Student: The target is a NUDIX hydrolase from Microbacterium: MANGKRVLAAGGVVWRREADEIELLLVHRKKFRDVSFPKGKLDPGETYAEAAVREIEEETGIRAHLGPSLGTVKYHLPSGRHKVVQYWSVAASPEAIAASTFSPNKEIEALEWVALDDARHRLSYPIDLEVLAAFEQLVDAGGLETFPVVLMRHAKADSAPVDSERPLSRRGREQAAANVGTLSAFGVRRILASTALRCQQTVAPLADALGRRVHLSDEISQDAFERGEDDVQAVVSRRVAKRKPAVICSHAPVLMGLMEALADATGTTAASELRAAASLRPGSFTVVHVRPGGRILAIETHTPYDERRPA

The starting design is a 64-residue minibinder: MIDLEFYYYFGGRLILKMIEKYSKDKKFLEKILKKLKEFLKYNPENKESIEKLIKKVEEFLKKL

Predicted starting complex, target first:
């Protein structure tokens, strides 16, 4: 029968480094007397990434950004309802911990920082152990301390007599607005865009929301690419050297070069999955998680406009 | 690059690695055994995977 109604949720494994030890933040729920990772249901129109950051703050008081994905878990609740939960690794800075205003409430009775090696004894559910195992795999790969470099294709644009002056379409403006929450969830701080109007317009809602400037680069423009004057390596090398969360908004024919430059600048072998992740639809983006001084650790592609639009 | 592919349904592959890694941790094995048996009751699409995990845990517990 049509009992396919799904419960959509998102959360994270919130971690800190304490005296060279990794500790995880567990939540104790009063009603169920259980111990789990912070997570909660998506609000209407919310992406999983937006929900993860919001629910972590609501349940733990910690404002933090998403690190690498820990994947998606699907299972049935005792009620028979299908549940889908996306998890991320989430670093809790000392500043975020100190700023927390968490107090015990009806849902969350207590918070507990536990050593990584003790977490398997504290968690109540097999599902949380699957997530813990994914987190341990990330730790073994040296993937906790990463910064994101986001590669973004401009949103849908209208035609115009001069290519560089093509503005976003109405749908393109909606795509650009839809990206803000998910980009913010990954902690983007630096915003770079091609000089083309459509790229500038694609990142403008994010720039406005963050109160940050857009740094224009002709080195990643369609026009520069067509003249053979693009310089994706210089742009990417600077981002890798800075080790700060950034988004680079460019064009379909330039994105492959940007990804290859990112692989080169990080000493990463450009594999088919990296090349596939550079093939983006309008308004979509790939978050590339990079180890400082090291290689590309993980990638994830997002299309918030489509994600917000339930089937 | 890390391959963090999960099953769309609980498949238990990563938990199996954890059970094997901590096969001498009696407290953990006893706890997970109880929870896996409870979980089995309402996850028929994962029955085969959950039963394999239960058998593995029981094998390790016998050795302790």
């Amino acid at each position: 029968m049509a009992n396919g109604k799904r419960v959509l949720a998102a959360g994270g494994v919130v971690w800190r480094r304490e005296a060279d030890e990794i500790e995880l933040l567990l939540v104790h729920r009063k009603k169920f007397r259980d111990v789990s990772f912070p997570k909660g249901k998506l609000d209407p129109g919310e992406t999983y990434a937006e929900a993860a950051v919001r629910e972590i703050e609501e349940e733990t008081g910690i404002r933090a950004h998403l690190g690498p994905s820990l994947g998606t878990v699907k299972y049935h609740l005792p009620s028979g309802r299908h549940k889908v939960v996306q998890y991320w690794s989430v670093a809790a800075s000392p500043e975020a911990i100190a700023a927390s205003t968490f107090s015990p409430n009806k849902e969350i009775e207590a918070l507990e920082w536990v050593a990584l090696d003790d977490a398997r004894h504290r968690l109540s559910y097999p599902i949380d152990l699957e997530v813990l195992a994914a987190f341990e795999q990330l730790v073994d790969a040296g993937g906790l301390e990463t910064f994101p470099v986001v590669l973004m294709r401009h949103a849908k644009a209208d035609s115009a007599p001069v290519d560089s002056e093509r503005p976003l379409s109405r749908r393109g403006r909606e795509q650009a607005a839809a990206n803000v929450g998910t980009l913010s969830a990954f902690g983007v701080r630096r915003i770079l865009a091609s000089t083309a109007l459509r790229c500038q317009q694609t990142v403008a809602p994010l720039a406005d929301a963050l109160g940050r400037r857009v740094h224009l680069s002709d080195e990643i423009s369609q026009d520069a690419f067509e003249r053979g004057e693009d310089d994706v390596q210089a742009v990417v090398s600077r981002r890798v050297a800075k080790r700060k969360p950034a988004v680079i908004c460019s064009h379909a024919p330039v994105l492959m070069g940007l990804m290859e430059a990112l692989a080169d600048a990080t000493g990463t072998t450009a594999a088919s999955e990296l090349r596939a992740a550079a093939s983006l639809r309008p308004g979509s983006f790939t978050v590339v998680h990079v180890r400082p001084g090291g290689r590309i650790l993980a990638i994830e592609t997002h299309t918030p406009y489509d994600e917000r639009r339930p089937a | 690059m890390i391959d963090l592919e999960f099953y769309y349904y609980f498949g238990g592959r990563l938990i199996l690695k954890m059970i094997e890694k901590y096969s001498k941790d009696k407290k953990f094995l006893e706890k997970i055994l109880k929870k896996l048996k409870e979980f089995l009751k309402y996850n028929p699409e994962n029955k085969e995977s959950i039963e394999k995990l239960i058998k593995k845990v029981e094998e390790f517990l016998k050795k302790l």

How does it sit?

Tutor: Every structure and binding outcome here comes from computation rather than experiment. The binder's N-terminal loop lies against target L138, A141 and L297, and its short strand pairs with the target backbone at K74. Binder F10 and two helices cover target P126, I127, L129 and E130, flanked by salt bridges to target R120 and E136. Mutations always refer to the binder, and the residues they contact belong to the target.

Student: What about L4N with K35Q? L4, in the loop, touches S69, and K35, in the second helix, touches P126.

Tutor: The predicted effect is strongly positive, and both carry forward. N4 has no steady partner, while Q35 keeps P126 and hydrogen-bonds to the L123 and S124 backbone. An amide plausibly suits that exposed backbone, though neither mutation is tested alone.

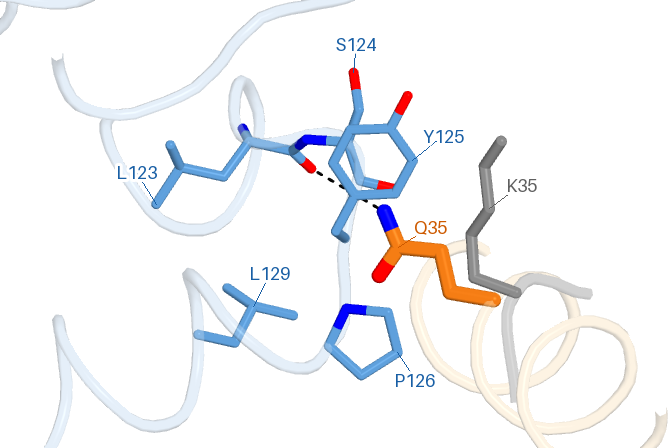
K35Q near target L123, S124 and P126, with the old side chain gray, the new one orange and target residues blue. Throughout, dashed lines are the polar contacts of just the one model drawn; the text goes by what most predictions agree on, which may be fewer bonds.

Student: And E5D, at a loop position with no steady contact?

Tutor: It is computed to be neutral and is not kept. The shorter acid only grazes T301, perhaps too little to matter.

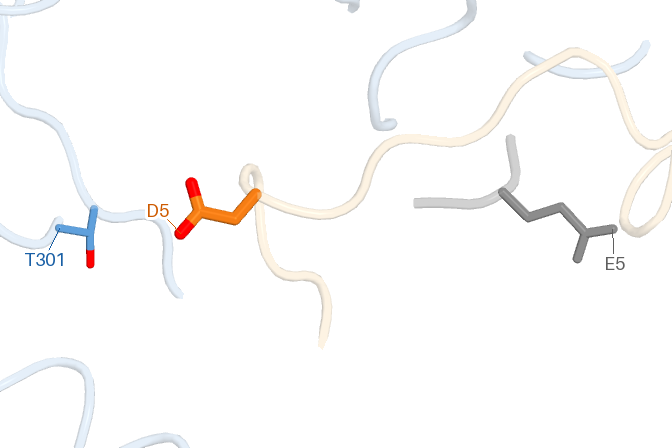
E5D near target T301, with the old binder laid onto the new pose.

Student: Suppose E5D comes with Y7E and L14A. Y7, on the strand, brushes T72, V73 and K74; L14, in a loop, touches E130 and A134.

Tutor: This mutant is computed to be favorable and becomes the best design so far. D5 reaches E300 and T301, E7 forms a salt bridge with K74, and A14 touches A133 while its backbone hydrogen-bonds to E130. Since E5D alone is neutral, the new charge pair or the smaller residue at 14 probably contributes.

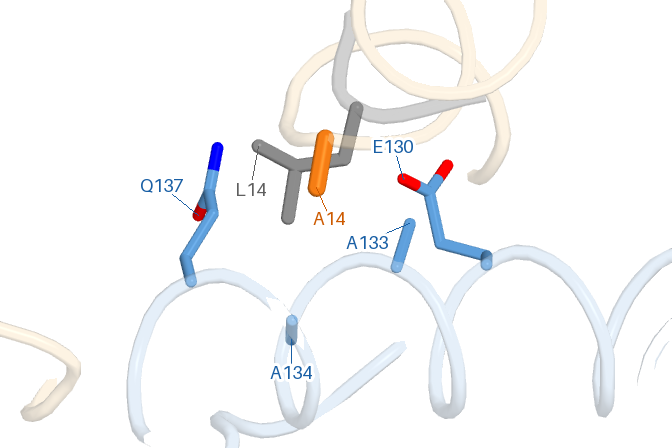
L14A beside target E130, A133 and A134.

Student: How about N4H, I15L and E45D? N4 now hydrogen-bonds to S69, I15 in the first helix touches L129 and E130, and loop residue E45 touches H76.

Tutor: The prediction hardly moves, so none is kept. H4 turns to I299, while L15 and D45 retain their partners, as conservative replacements often do.

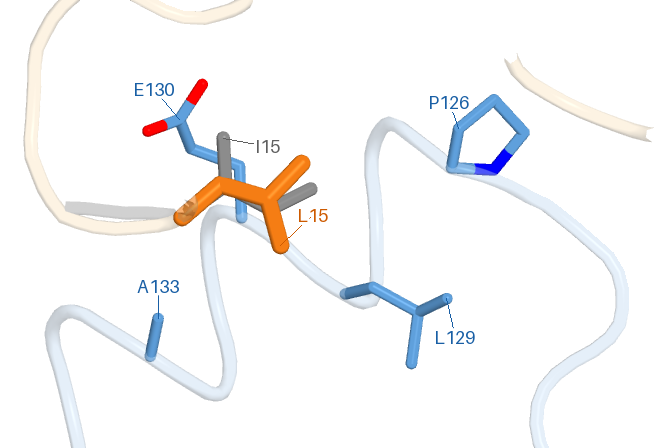
I15L beside target L129 and E130.

Student: What do I2N, Y22W and N43D do? I2 touches L138, A141 and L297. Y22, in the first helix, hydrogen-bonds to E136, and loop residue N43 to the H76 backbone.

Tutor: Their predicted effect is strongly negative, and the binder cannot be placed reliably. Losing a hydrophobic side chain and altering two hydrogen-bond donors could each matter.

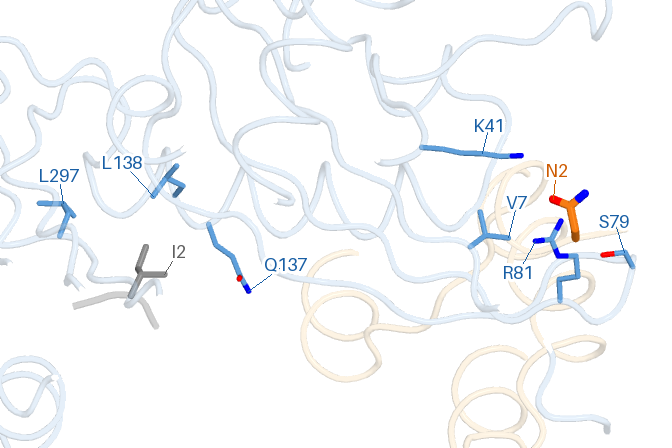
I2N near target Q137, L138 and L297, with the mutant laid onto the earlier pose.

Student: And F28H with E45D? F28, in the second helix, rests against R120 and L129, and E45 against H76.

Tutor: The pair is computed to be highly unfavorable, leaving no trustworthy placement. E45D appears in an earlier neutral mutant, so suspicion falls on F28H: a smaller, polar ring may cover L129 poorly.

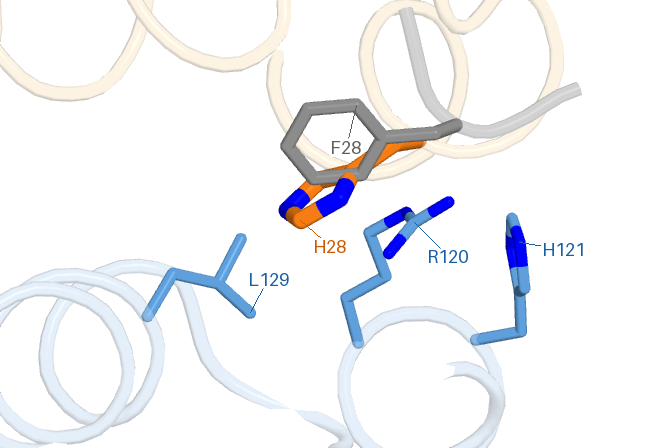
F28H beside target R120, H121 and L129.

Student: What about D5S, Y8R and M18E? D5 contacts E300 and T301. Y8 lies along G71 to K74 and touches E130, while M18, in the first helix, meets L132 and A133.

Tutor: Here the predicted effect is strongly negative. S5 loses its partners. R8 gains a salt bridge with E130 but loses the backbone bond to T72, and E18 trades hydrophobic contact for a position near the like-charged E136. Weaker strand pairing and repulsion are both plausible causes.

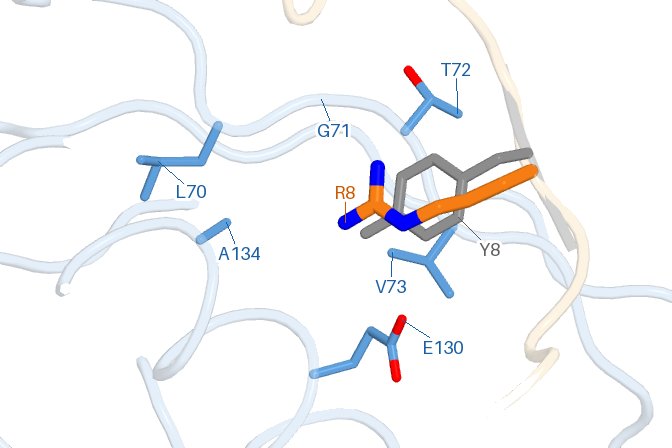
Y8R beside target G71, T72, V73 and E130.

Student: Take M1D, F10H and D25E, all in loops. M1 touches L274, I296, L297 and I299; F10 covers P126, I127 and E130; D25 pairs with R120 and H121.

Tutor: That combination is computed to be very unfavorable. The binder shifts, D1 and H10 make only glancing contacts, and E25 keeps just the R120 salt bridge. Putting polar groups on two hydrophobic patches is the likely cost.

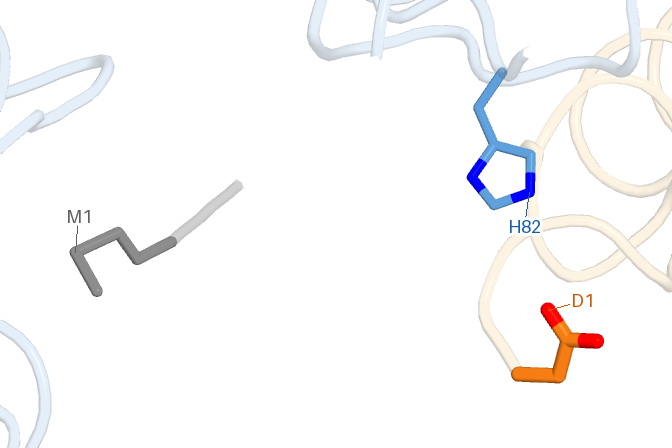
M1D near target H82, with the old binder laid onto the new pose.

Student: And F6M with Y42F? F6 pairs with T72 through its backbone, and Y42, in the second helix, touches H76, L77 and P78.

Tutor: The predicted effect is neutral, and neither is kept. Both positions retain their contacts, which apparently need neither the ring at 6 nor the hydroxyl at 42.

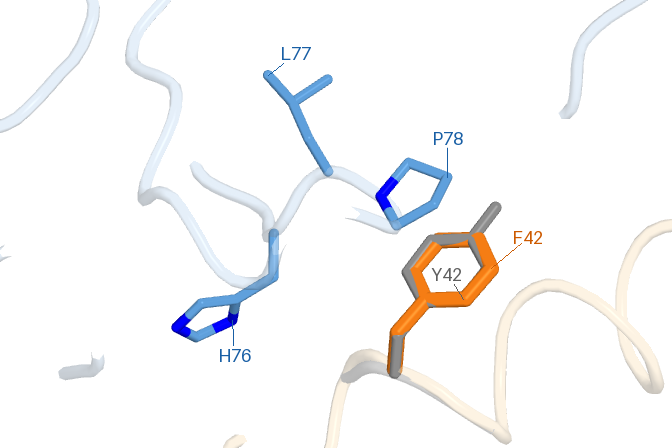
Y42F beside target H76, L77 and P78.

Student: How do N4A and I15Y fare? N4 contacts S69 and L70, and I15 sits against L129 and E130.

Tutor: They are computed to be unfavorable. A4 swaps the S69 hydrogen bond for a backbone bond to I299. Y15 adds P126, but binder I32 loses L129. The bulkier ring may crowd its neighbors, although N4A could share the blame.

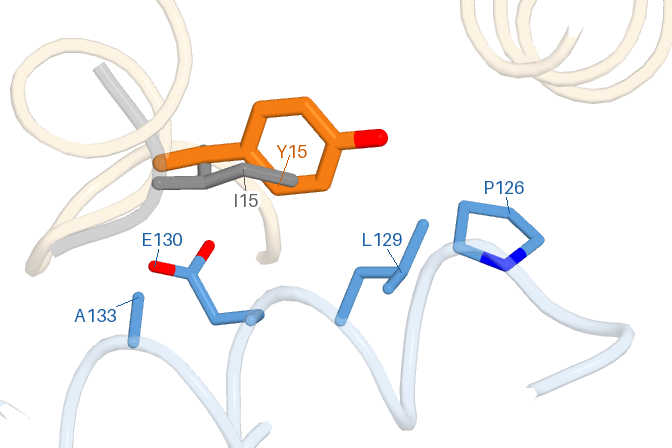
I15Y beside target P126, L129 and E130.

Student: What about Y42T alone, removing the ring that touches H76, L77 and P78?

Tutor: Its predicted effect is positive, making this the best design so far. T42 merely skims P78, while binder M1 moves to Q137, L138 and A141. The ring seems dispensable, but the local contacts do not explain the gain.

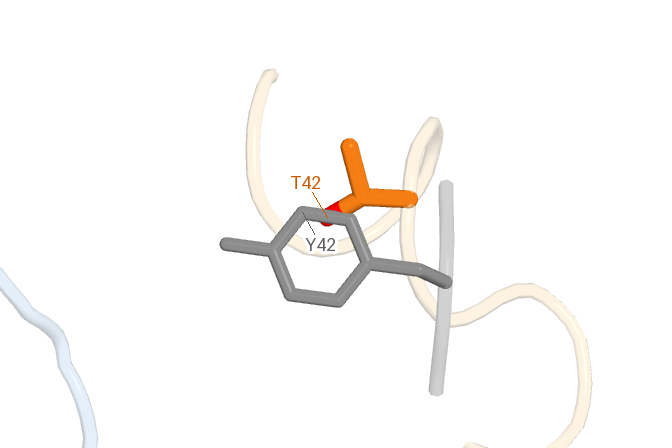
Y42T, with the old binder laid onto the new pose and no target residue close enough to draw.

Student: And E20K, at a first-helix position with no steady partner?

Tutor: The predicted effect is negative. K20 has no partner either, so direct contacts offer no explanation. The charge reversal might act indirectly, as binder M1 loses Q137 and binder R13 loses packing against E130.

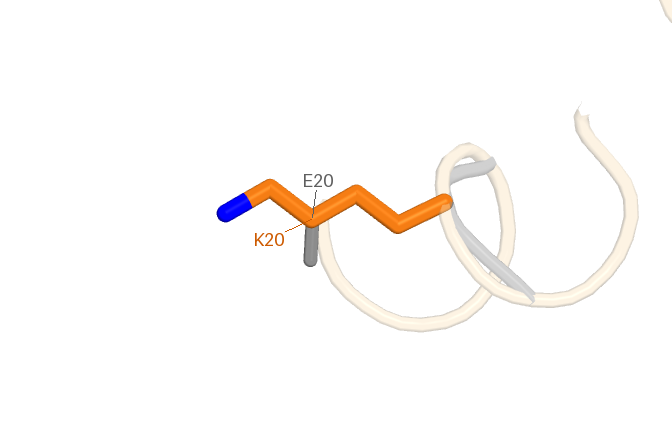
E20K, with no target residue close enough to draw.

Student: What of M1W with A14Y? M1 touches Q137, L138 and A141, and A14 contacts E130 and A133.

Tutor: The mutant is computed to be about equal and is set aside. W1 moves to L297 and A298, and Y14 adds A134 and Q137. Hydrogen bonds lost at binder I2, D5 and R13 may offset the extra packing.

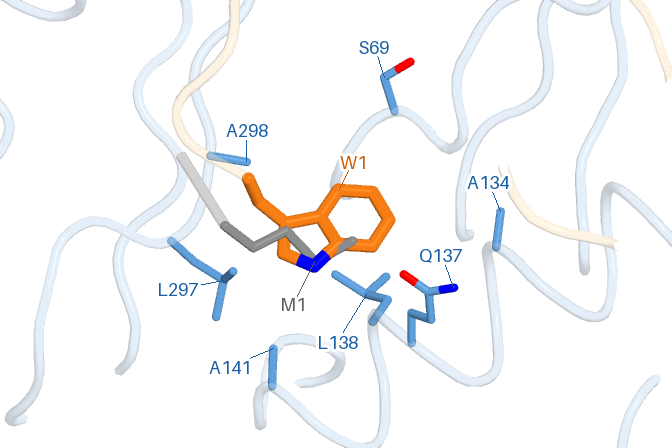
M1W near target L138, A141, L297 and A298.

Student: How about F10W, K21H and K27H? F10 covers P126, I127 and E130. In the helices, K21 forms a salt bridge with E136 and K27 touches H121.

Tutor: The predicted effect is sharply negative, and the binder's position becomes uncertain. Tryptophan may be too large for that site, and a mostly uncharged histidine would weaken the salt bridge, but their effects cannot be separated.

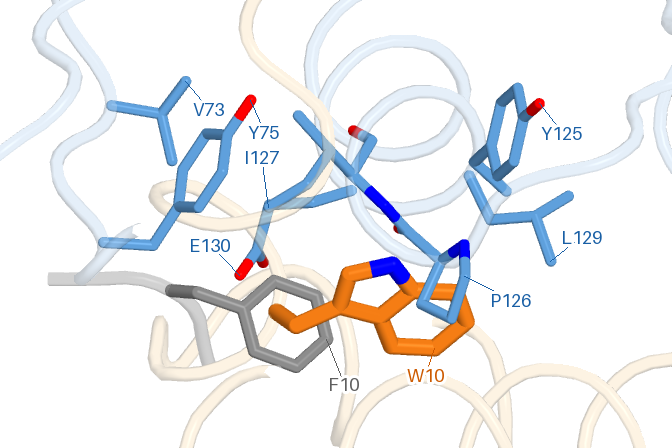
F10W near target P126, I127 and E130, with the mutant laid onto the earlier pose.

Student: And N4S, D5Y and E7W? N4 and D5 hydrogen-bond to S69, D5 also to Q86, and E7 forms salt bridges with R6 and K74.

Tutor: Together they are computed to be strongly unfavorable. S4 grazes I299, Y5 finds no steady partner, and W7 keeps only T72. This polar, partly basic surface probably gains little from aromatic bulk in place of hydrogen bonds and charge pairs.

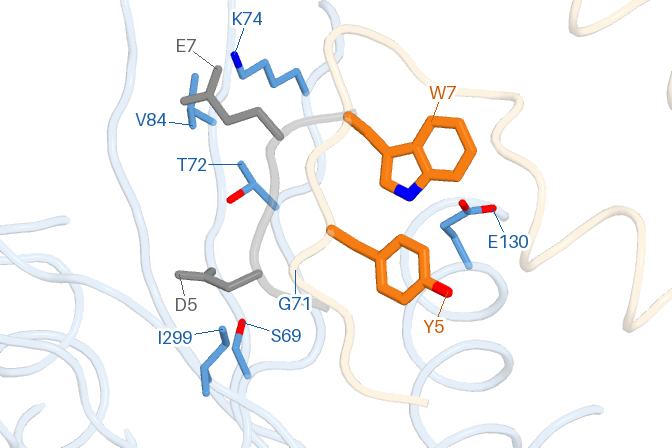
D5Y and E7W near target S69, T72 and K74.

Student: What does Y8F do? Y8 touches G71, T72, V73 and E130, with backbone bonds to T72 and K74.

Tutor: Its predicted effect is strongly negative. F8 keeps only contact with T72 and the backbone bond to K74. The hydroxyl seems to help seat the ring and strand, though no specific partner for it is evident. Arginine here loses the same T72 bond.

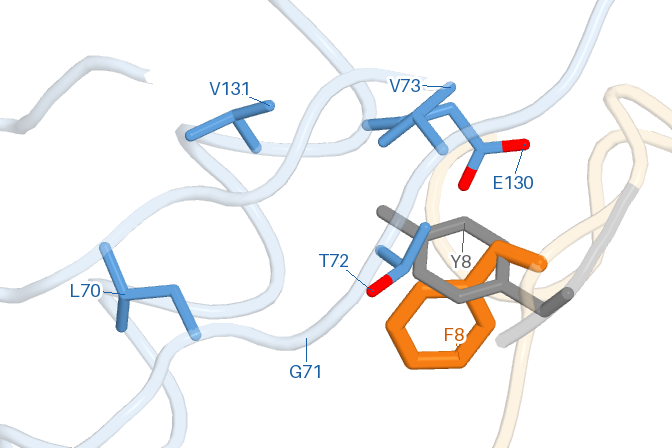
Y8F beside target G71, T72, V73 and E130.

Student: Which design is best overall?

Tutor: The one carrying L4N, E5D, Y7E, L14A, K35Q and Y42T, computed to be far more favorable than the start, with a confidently predicted interface: MIDNDFEYYFGGRAILKMIEKYSKDKKFLEKILKQLKEFLKTNPENKESIEKLIKKVEEFLKKL

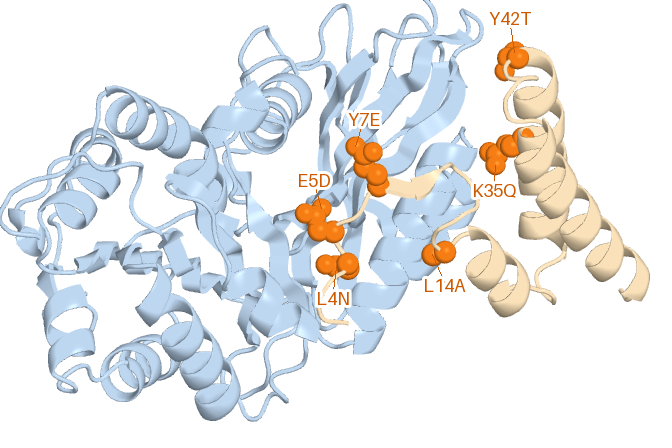
The final complex, with the target pale blue, the binder pale orange and side chains that differ from the start as orange spheres.

Student: So what does this target want from a binder?

Tutor: The predictions favor a strand paired with target T72 and K74, with tyrosine at binder position 8, the clearest single requirement. They also favor hydrophobic cover from binder F10, I15, M18, F28 and F39 over the target's P126 to A133 stretch.

Around that core, they favor matched polar groups: binder N4 and D5 at target S69, E7 at target R6 and K74, Q35 at the target's L123 and S124 backbone, K21 and Y22 at target E136, and D25 at target R120. Most of that evidence comes from combined mutations. Small residues suffice at binder positions 14 and 42.

They disfavor making the hydrophobic contacts polar, putting larger rings at binder 10 or 15, replacing the acids at 5 and 7 with aromatics, reversing the charge at 20, or removing the hydroxyl of Y8.